# Designing an antibody Fv against a Psychrosphaera HPt domain

The target is an HPt (histidine phosphotransfer) domain-containing protein from Psychrosphaera. The site is a mostly helical surface with an adjoining loop, mixing hydrophobic, polar and charged side chains.

Target sequence: MKNTFCVDDLIMNFEGLPEVMLIDALESYCSEAQVYITELRSADLETSVRHAHSVKTMSKMVGARFMATICEEFEKTEGSGKVKKEHILAHWPEVKIEIETYVASLKY

Starting Fv: VH: EVQLVESGGGLVQPGGSLRLSCAASGFTFSDYNMSWVRQAPGKGLEWVSVIASSGRTSYADSVKGRFTISRHNSKNTLYLQMNSLRAEDTAVYYCARLLIFSGVWGQGTTVTVSS VL: DIVMTQSPSFLSASVGDRVTITCRASQGISKALAWYQQKPGKAPKLLIYAASNLQSGVPSRFSGSGSGTEFTLTISSLQPEDFATYYCQQFYDPPPLTFGQGTKLEIK

A model of the two together, with the target as the first chain:
């Protein structure tokens, strides 16, 4: 089931926002979250928790539900639970591709 | 690290022309809308122009017909061509990537239009 | 064009005070609003994105609220480094991406 990106959440969070600004939000998400994801690979625990928080917040706003969930669990447990930063790293390409595909469908 | 560095400001007489440049680094420049924002001495921020990733442009009414925004994606450079300059165009000009989740600004470049 | 009107234009306050700055849009803009802080001679610094979300590294004493046409920035306990000019900015399509006129916050 493809619940990694829920466009209805994006539309609800930005009710009334024109399509070009929804595209801006999705592109901004991909850009900013990518920075945190790239740094996460070699970050210490404290930095990793802060990065997970930032990715969680942006993910909630754009409707990336599963990314938001795993970042929240990592943040809450500070990496000591079932969700490890490797789960965040592994999921990022999937959610990015799904969002980029949706953005492409809006532009063409 | 995302960085924006403006250049090309200076002193110019009314009616003159000037071209501002903004060197971008740390992101895939061609994917993003880019803006110019100016601030006259002692005044607030005024959005001047935007160029979309698609190449579409828009301008503040105060500069339409006189200013042209452009980009060179392979050089990661944003431009503002300013023609028919007036005293009220005197300002610090900022290059900015203004997104819903982020706002990245250069340090600004000063344009002074004076006799 | 969407006109952004800030209130007040000037505010004098003491360290430790609670400060509220408002921003009104001439039409509905959903949550497409940012708050910036600017100190003399510096570029603006993003504080709050999408009306209510703190940018990374911004102290928790800052908060934002609102949707549609009315928005507030609140500083719960003013610190010496908070004396600056504050701008709201709308991100509603189509451009321009207009700013409020600014609120200068001065020490009492």
């Amino acid at each position: 089931m493809k619940n990694t990106f829920c466009v209805d959440d994006l539309i609800m969070n930005f009710e009334g926002l024109p399509e070009v600004m929804l595209i801006d939000a999705l592109e901004s998400y991909c850009s900013e979250a990518q920075v945190y994801i790239t740094e996460l690979r070699s970050a210490d625990l404290e930095t990793s928790v802060r990065h997970a928080h930032s990715v969680k917040t942006m993910s909630k706003m754009v409707g990336a539900r599963f990314m938001a969930t795993i970042c929240e669990e990592f943040e809450k447990t500070e990496g000591s639970g079932k969700v490890k930063k490797e789960h965040i790293l592994a999921h990022w390409p999937e959610v990015k591709i799904e969002i980029e595909t949706y953005v492409a469908s809006l532009k063409y | 690290e995302v960085q924006l560095v403006e250049s090309g400001g200076g002193l110019v007489q009314p009616g003159g022309s000037l071209r501002l440049s903004c060197a971008a680094s740390g992101f895939t420049f061609s994917d993003y809308n880019m803006s110019w924002v100016r601030q006259a001495p002692g005044k607030g921020l005024e959005w001047v122009s935007v160029i979309a990733s698609s190449g579409r442009t828009s301008y503040a009414d105060s500069v339409k017909g006189r200013f042209t925004i452009s980009r060179h994606n392979s050089k990661n450079t944003l431009y503002l061509q300013m023609n028919s300059l007036r005293a009220e165009d005197t300002a610090v000009y900022y290059c900015a990537r203004l997104l819903i989740f982020s706002g990245v600004w250069g340090q600004g470049t000063t344009v002074t239009v004076s006799s | 064009d969407i006109v952004m009107t800030q209130s007040p234009s000037f505010l004098s306050a003491s360290v430790g005070d609670r400060v509220t700055i408002t921003c009104r849009a001439s039409q509905g803009i959903s949550k497409a609003l940012a708050w910036y802080q600017q100190k003399p001679g510096k570029a603006p610094k993003l504080l709050i994105y999408a009306a209510s979300n703190l940018q990374s590294g911004v102290p928790s004493r800052f908060s934002g609220s609102g949707s549609g046409t009315e928005f507030t920035l609140t500083i719960s306990s003013l610190q010496p480094e908070d004396f600056a000019t504050y701008y709201c900015q709308q991100f509603y399509d189509p451009p321009p991406l207009t700013f409020g006129q600014g609120t200068k916050l001065e020490i009492k």

Every structure and binding outcome here comes from computation, not experiment. Binder residues carry H: or L: for the heavy or light chain, and target residues have no prefix. Numbering runs sequentially along each chain.

In the starting design, our first lead, CDR-H3 sets H:Ile100 and H:Phe101 against Phe14 and Ala25, while the light chain meets the loop from Phe14 to Pro18.

1. What does H:Leu99Thr + L:Phe91Trp do? It is predicted to bind far more tightly and becomes the current lead. In CDR-H3, leucine rests against Ser28, whereas threonine contacts Glu32 and hydrogen-bonds to it, a natural pairing of hydroxyl and carboxylate. The salt bridge from H:Arg97 to Glu32 disappears. In CDR-L3, tryptophan only grazes Met21, where phenylalanine packs. This pair alone cannot tell us which mutation matters.

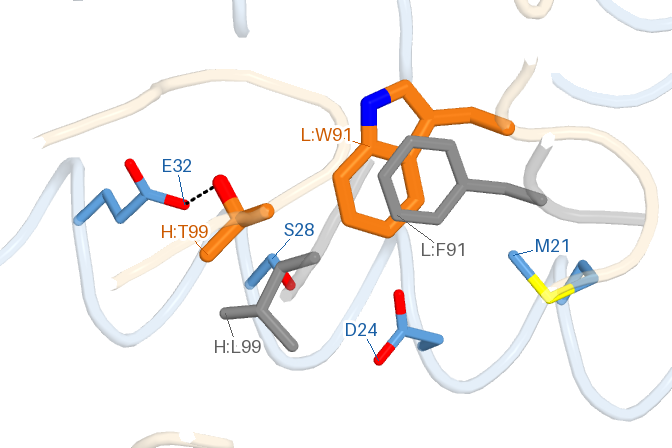
H:Leu99Thr + L:Phe91Trp near Met21, Ser28 and Glu32, with old side chains gray, new ones orange and target residues blue. The close-ups each come from a single predicted structure, whose polar contacts are dashed; the discussion ignores those that don't recur across predictions.

2. What happens with the reversal H:Thr99Leu? The variant is far inferior by the score. Leucine returns to Ser28 and the H:Arg97 salt bridge re-forms, but threonine's hydrogen bond to Glu32 is gone. This isolates H:Thr99 as important, probably through that bond, and it stays.

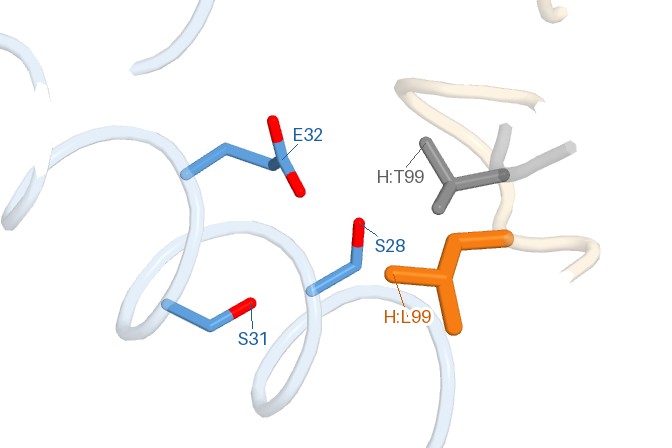
H:Thr99Leu beside Ser28, Ser31 and Glu32.

3. How does L:Asn53Lys + L:Ser56Asn fare in CDR-L2? Predicted binding is much weaker. Lysine keeps asparagine's contact with Met61, and L:56 remains at the fringe near Ser54. Elsewhere, L:Ser67 gains a hydrogen bond to Glu15, while L:Ser30 loses its hold on Phe14 and the Asn13 backbone. The cost may therefore be indirect.

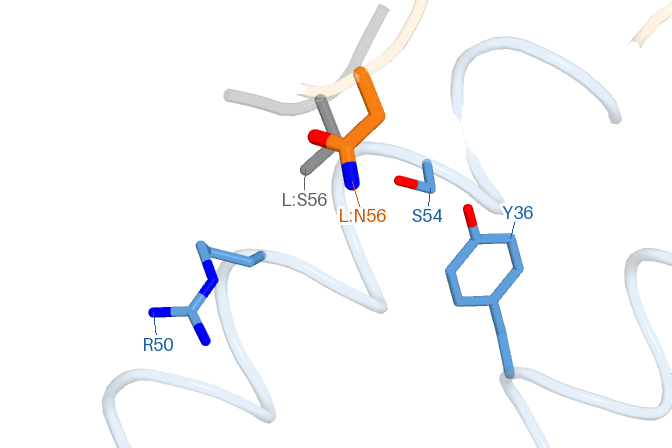
L:Ser56Asn with Tyr36, Arg50 and Ser54.

4. What about H:Arg97His + L:Tyr49Trp? It is inferior to the current lead by the score. Either residue at H:97, in CDR-H3, only brushes Glu32. The framework residue L:Tyr49 hydrogen-bonds to Thr57 and the Met58 backbone, while tryptophan instead lies against those residues and Met61. The added packing may not repay the lost hydroxyl, though histidine could also contribute.

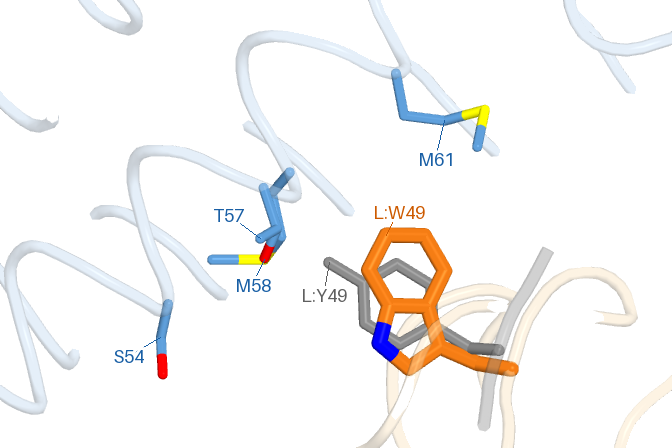
L:Tyr49Trp among Ser54, Thr57, Met58 and Met61.

5. Where does H:Phe101Pro + L:Tyr49Phe land? It is far inferior by the score, and the complex cannot be modelled reliably. In the current lead, H:Phe101 nestles among Ser28, Tyr29, Met58 and Val62. Proline removes that aromatic ring and constrains the loop, while phenylalanine at L:49 lacks the hydrogen-bonding hydroxyl. Either could be responsible.

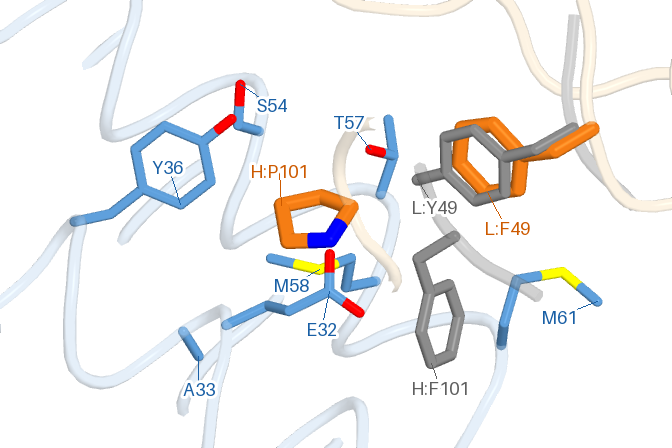
H:Phe101Pro + L:Tyr49Phe laid onto the lead's pose, near Glu32, Thr57, Met58 and Met61.

6. What does L:Asn53Lys do alone? It is predicted to bind more weakly. Both side chains contact Met61, and the light chain again trades its bond to Asn13 for one to Glu15. A long, charged residue may suit this methionine surface less well. The larger drop in variant 3 suggests that L:Ser56Asn adds a cost there.

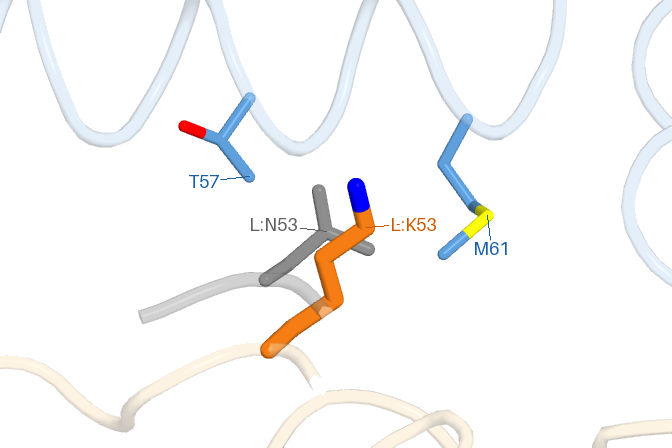
L:Asn53Lys next to Thr57 and Met61.

7. How does the interface respond to L:Tyr49Phe + L:Ala50Pro? Binding is predicted to be far weaker, and the pose shifts. The hydrogen bonds from L:49 to Thr57 and Met58 vanish. In CDR-L2, proline keeps alanine's contact with Met61 but not with Phe14. H:Arg97 regains its salt bridge, yet the light chain loses further contacts around the target loop. The missing hydroxyl and stiffer backbone are both plausible causes.

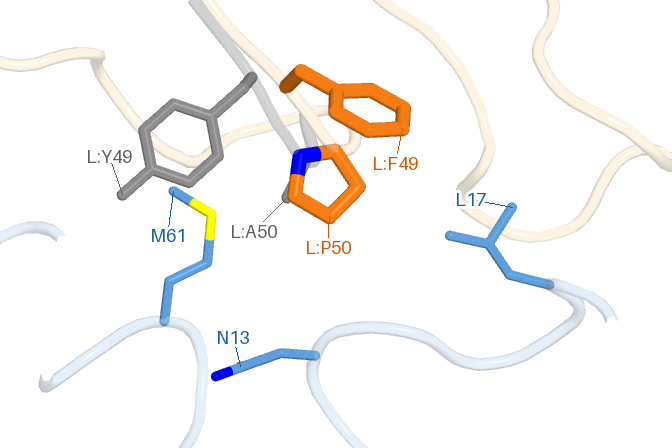
L:Tyr49Phe + L:Ala50Pro near Asn13, Leu17 and Met61, with the old binder laid onto the new pose.

8. What comes of H:Phe101Thr + L:Lys31Leu? This pair is far inferior by the score and yields no dependable pose. Threonine is probably too small and polar to replace a ring against Tyr29, Met58 and Val62. L:Lys31, in CDR-L1, has only glancing contacts with Asn13 and Phe14 to lose.

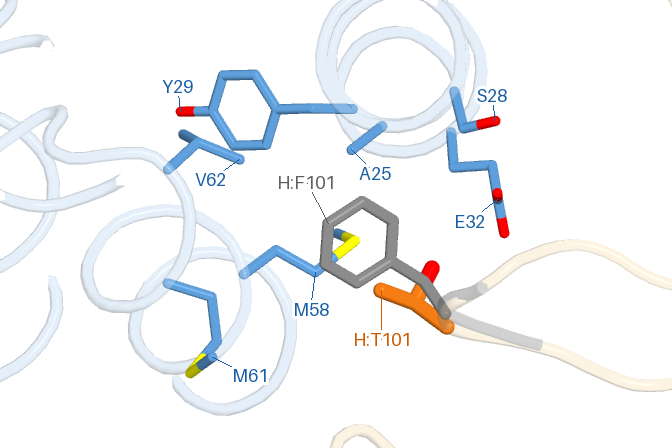
H:Phe101Thr laid onto the lead's pose, among Tyr29, Met58, Met61 and Val62.

9. And H:Ile100Gly + L:Tyr92Glu? The prediction is much weaker binding, with the binder's placement uncertain. Glycine removes the side chain that covers Phe14 and Ala25. In CDR-L3, glutamate puts a charge where tyrosine lies against Leu17 and Pro18. Both plausibly sacrifice hydrophobic contact.

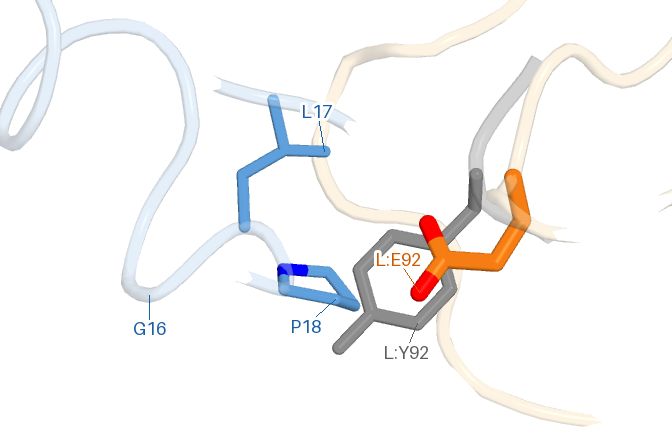
L:Tyr92Glu laid onto the lead's pose, beside Gly16, Leu17 and Pro18.

10. What does L:Lys31Leu do alone? It is superior by the score and joins the current lead. Leucine packs against Asn13, which lysine only skims, so a less flexible, uncharged side chain seems to settle better at this edge. The result also points to H:Phe101Thr as the problem in variant 8.

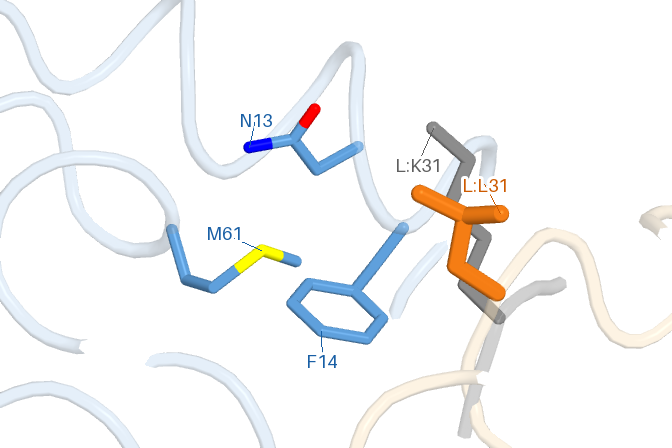
L:Lys31Leu with Asn13, Phe14 and Met61.

11. How does H:Tyr32Pro + H:Ile100Arg compare? It is predicted to bind far more weakly, and no trustworthy pose emerges. Proline removes the CDR-H1 ring that rests on Ser31 and Glu32. Arginine brings a charge to the nonpolar Phe14 and Ala25, which is probably costly, although the two effects cannot be separated.

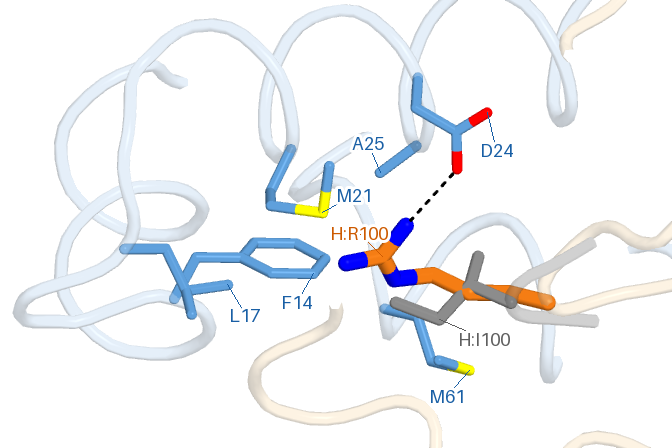
H:Ile100Arg near Phe14, Met21, Asp24 and Ala25.

12. What about H:Ile100Leu? The variant is about level by the score, so isoleucine stays. Leucine keeps Phe14 but loses Ala25. The light chain gains packing around Thr57 and Met61 while giving up a hydrogen bond to Thr57 and a contact with Asn13. A similarly sized hydrophobic residue appears acceptable here.

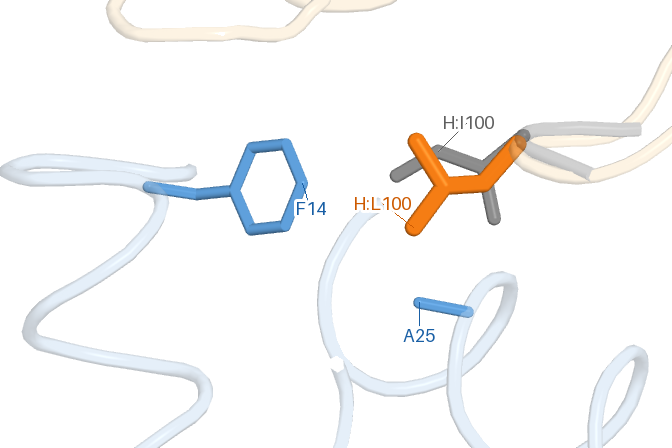
H:Ile100Leu beside Phe14 and Ala25.

13. What follows from H:Phe101Ala + L:Leu31Phe? Predicted binding weakens sharply, leaving no reliable model of the complex. Alanine's methyl group is unlikely to fill the space among Tyr29, Met58, Met61 and Val62. The larger ring at L:31 might also fit poorly against Asn13, but it is not tested alone.

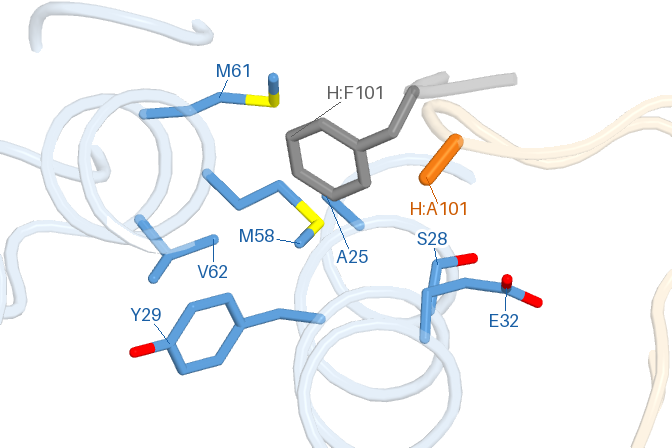
H:Phe101Ala among Tyr29, Met58, Met61 and Val62.

14. How does H:Asn33Thr + H:Ile100Ser do? By the score, it is far inferior. In CDR-H1, threonine preserves asparagine's hydrogen bond to Asp24. Serine at H:100 keeps Ala25 but no longer reaches Phe14, and packing on Glu32 and Asn13 is lost elsewhere. Since leucine retains Phe14 and is tolerated, losing that contact is the likelier explanation.

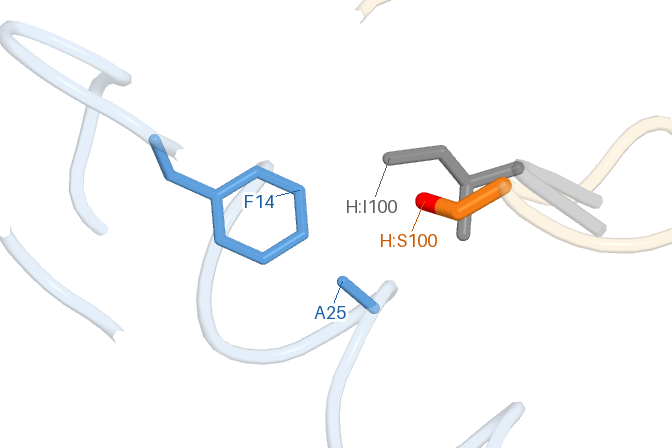
H:Ile100Ser beside Phe14 and Ala25.

15. What does H:Ser53Lys + H:Phe101Trp bring? It is predicted to bind more tightly, and both mutations enter the current lead. In CDR-H2, serine has no steady partner, whereas lysine forms a salt bridge with Glu27. Tryptophan keeps phenylalanine's contacts and extends to Phe14, Ala25 and Glu32. It also hydrogen-bonds to Ser28 and the Ala25 backbone. A larger ring with an NH donor seems suited to this partly polar pocket, but neither mutation can take sole credit.

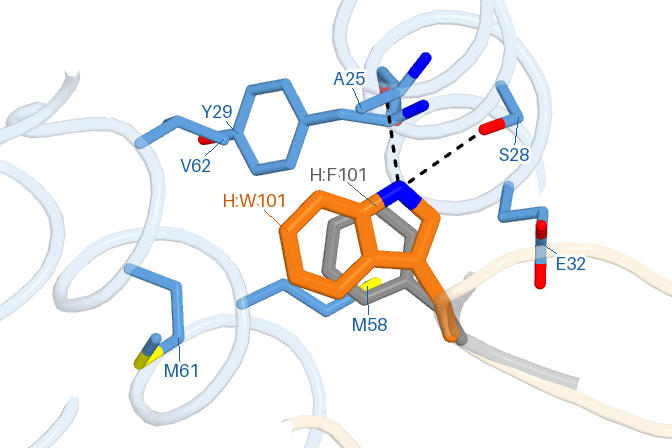
H:Phe101Trp among Ala25, Ser28, Tyr29, Met58 and Val62.

16. Where does H:Thr99Arg + H:Ser102Tyr stand? It is far inferior by the score, with no dependable pose. Both original CDR-H3 residues hydrogen-bond to Glu32. Arginine could in principle pair with that carboxylate, but these bulky replacements probably cannot reproduce the close fit of the small hydroxyl side chains.

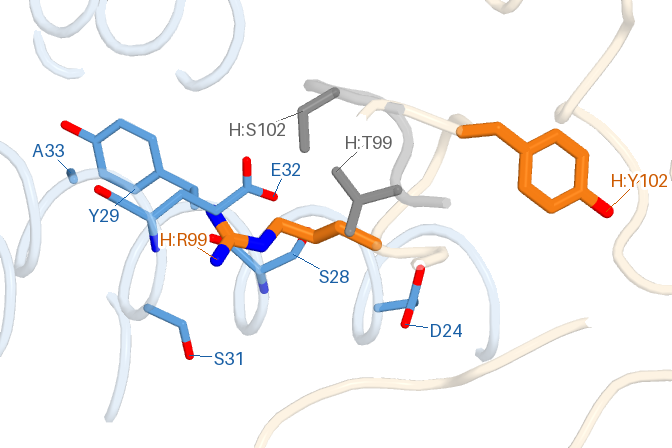
H:Thr99Arg + H:Ser102Tyr laid onto the lead's pose, near Ser28, Ser31 and Glu32.

17. What is the effect of L:Tyr92Ala? Predicted binding is essentially unchanged, and tyrosine stays. Alanine keeps Leu17 but gives up the contacts with Gly16 and Pro18, including a hydrogen bond to the Gly16 backbone. New packing between L:Ala32 and Phe14 may compensate, or the ring may contribute less than its contacts suggest.

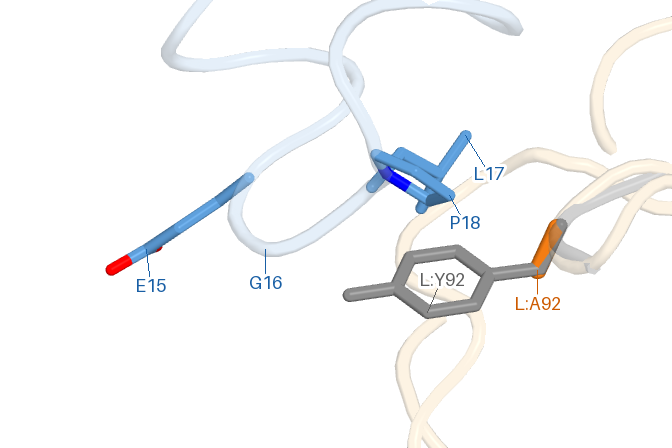
L:Tyr92Ala alongside Glu15, Gly16, Leu17 and Pro18.

The best design overall is variant 15, carrying H:Ser53Lys + H:Leu99Thr + H:Phe101Trp + L:Lys31Leu + L:Phe91Trp. It is predicted to bind far more tightly than the start, with a confidently modelled interface.

Final Fv: VH: EVQLVESGGGLVQPGGSLRLSCAASGFTFSDYNMSWVRQAPGKGLEWVSVIAKSGRTSYADSVKGRFTISRHNSKNTLYLQMNSLRAEDTAVYYCARLTIWSGVWGQGTTVTVSS VL: DIVMTQSPSFLSASVGDRVTITCRASQGISLALAWYQQKPGKAPKLLIYAASNLQSGVPSRFSGSGSGTEFTLTISSLQPEDFATYYCQQWYDPPPLTFGQGTKLEIK

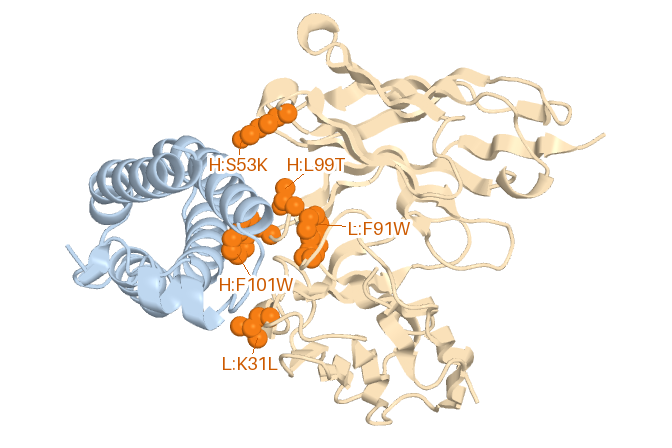
The final complex, with the target pale blue, the binder pale orange and side chains that differ from the start as orange spheres.

Against this target, the predictions favor an interface centered on CDR-H3. They call for a large aromatic at H:101 in the pocket around Tyr29, Met58 and Val62, and isoleucine or leucine at H:100 against Phe14. Small hydroxyl residues at H:99 and H:102 engage Glu32, with the clearest evidence for H:Thr99. The best design pairs H:Trp101 with H:Lys53, which reaches Glu27, although their separate contributions are unknown.

On the light chain, the predictions favor leucine at L:31 against Asn13, asparagine over lysine at L:53, and probably a hydrogen-bonding tyrosine at L:49. L:92 tolerates alanine. Mostly on the evidence of paired mutations, they argue against shrinking H:101, putting tiny or charged residues at H:100, crowding Glu32 with bulky side chains, and introducing proline at the contact positions tested.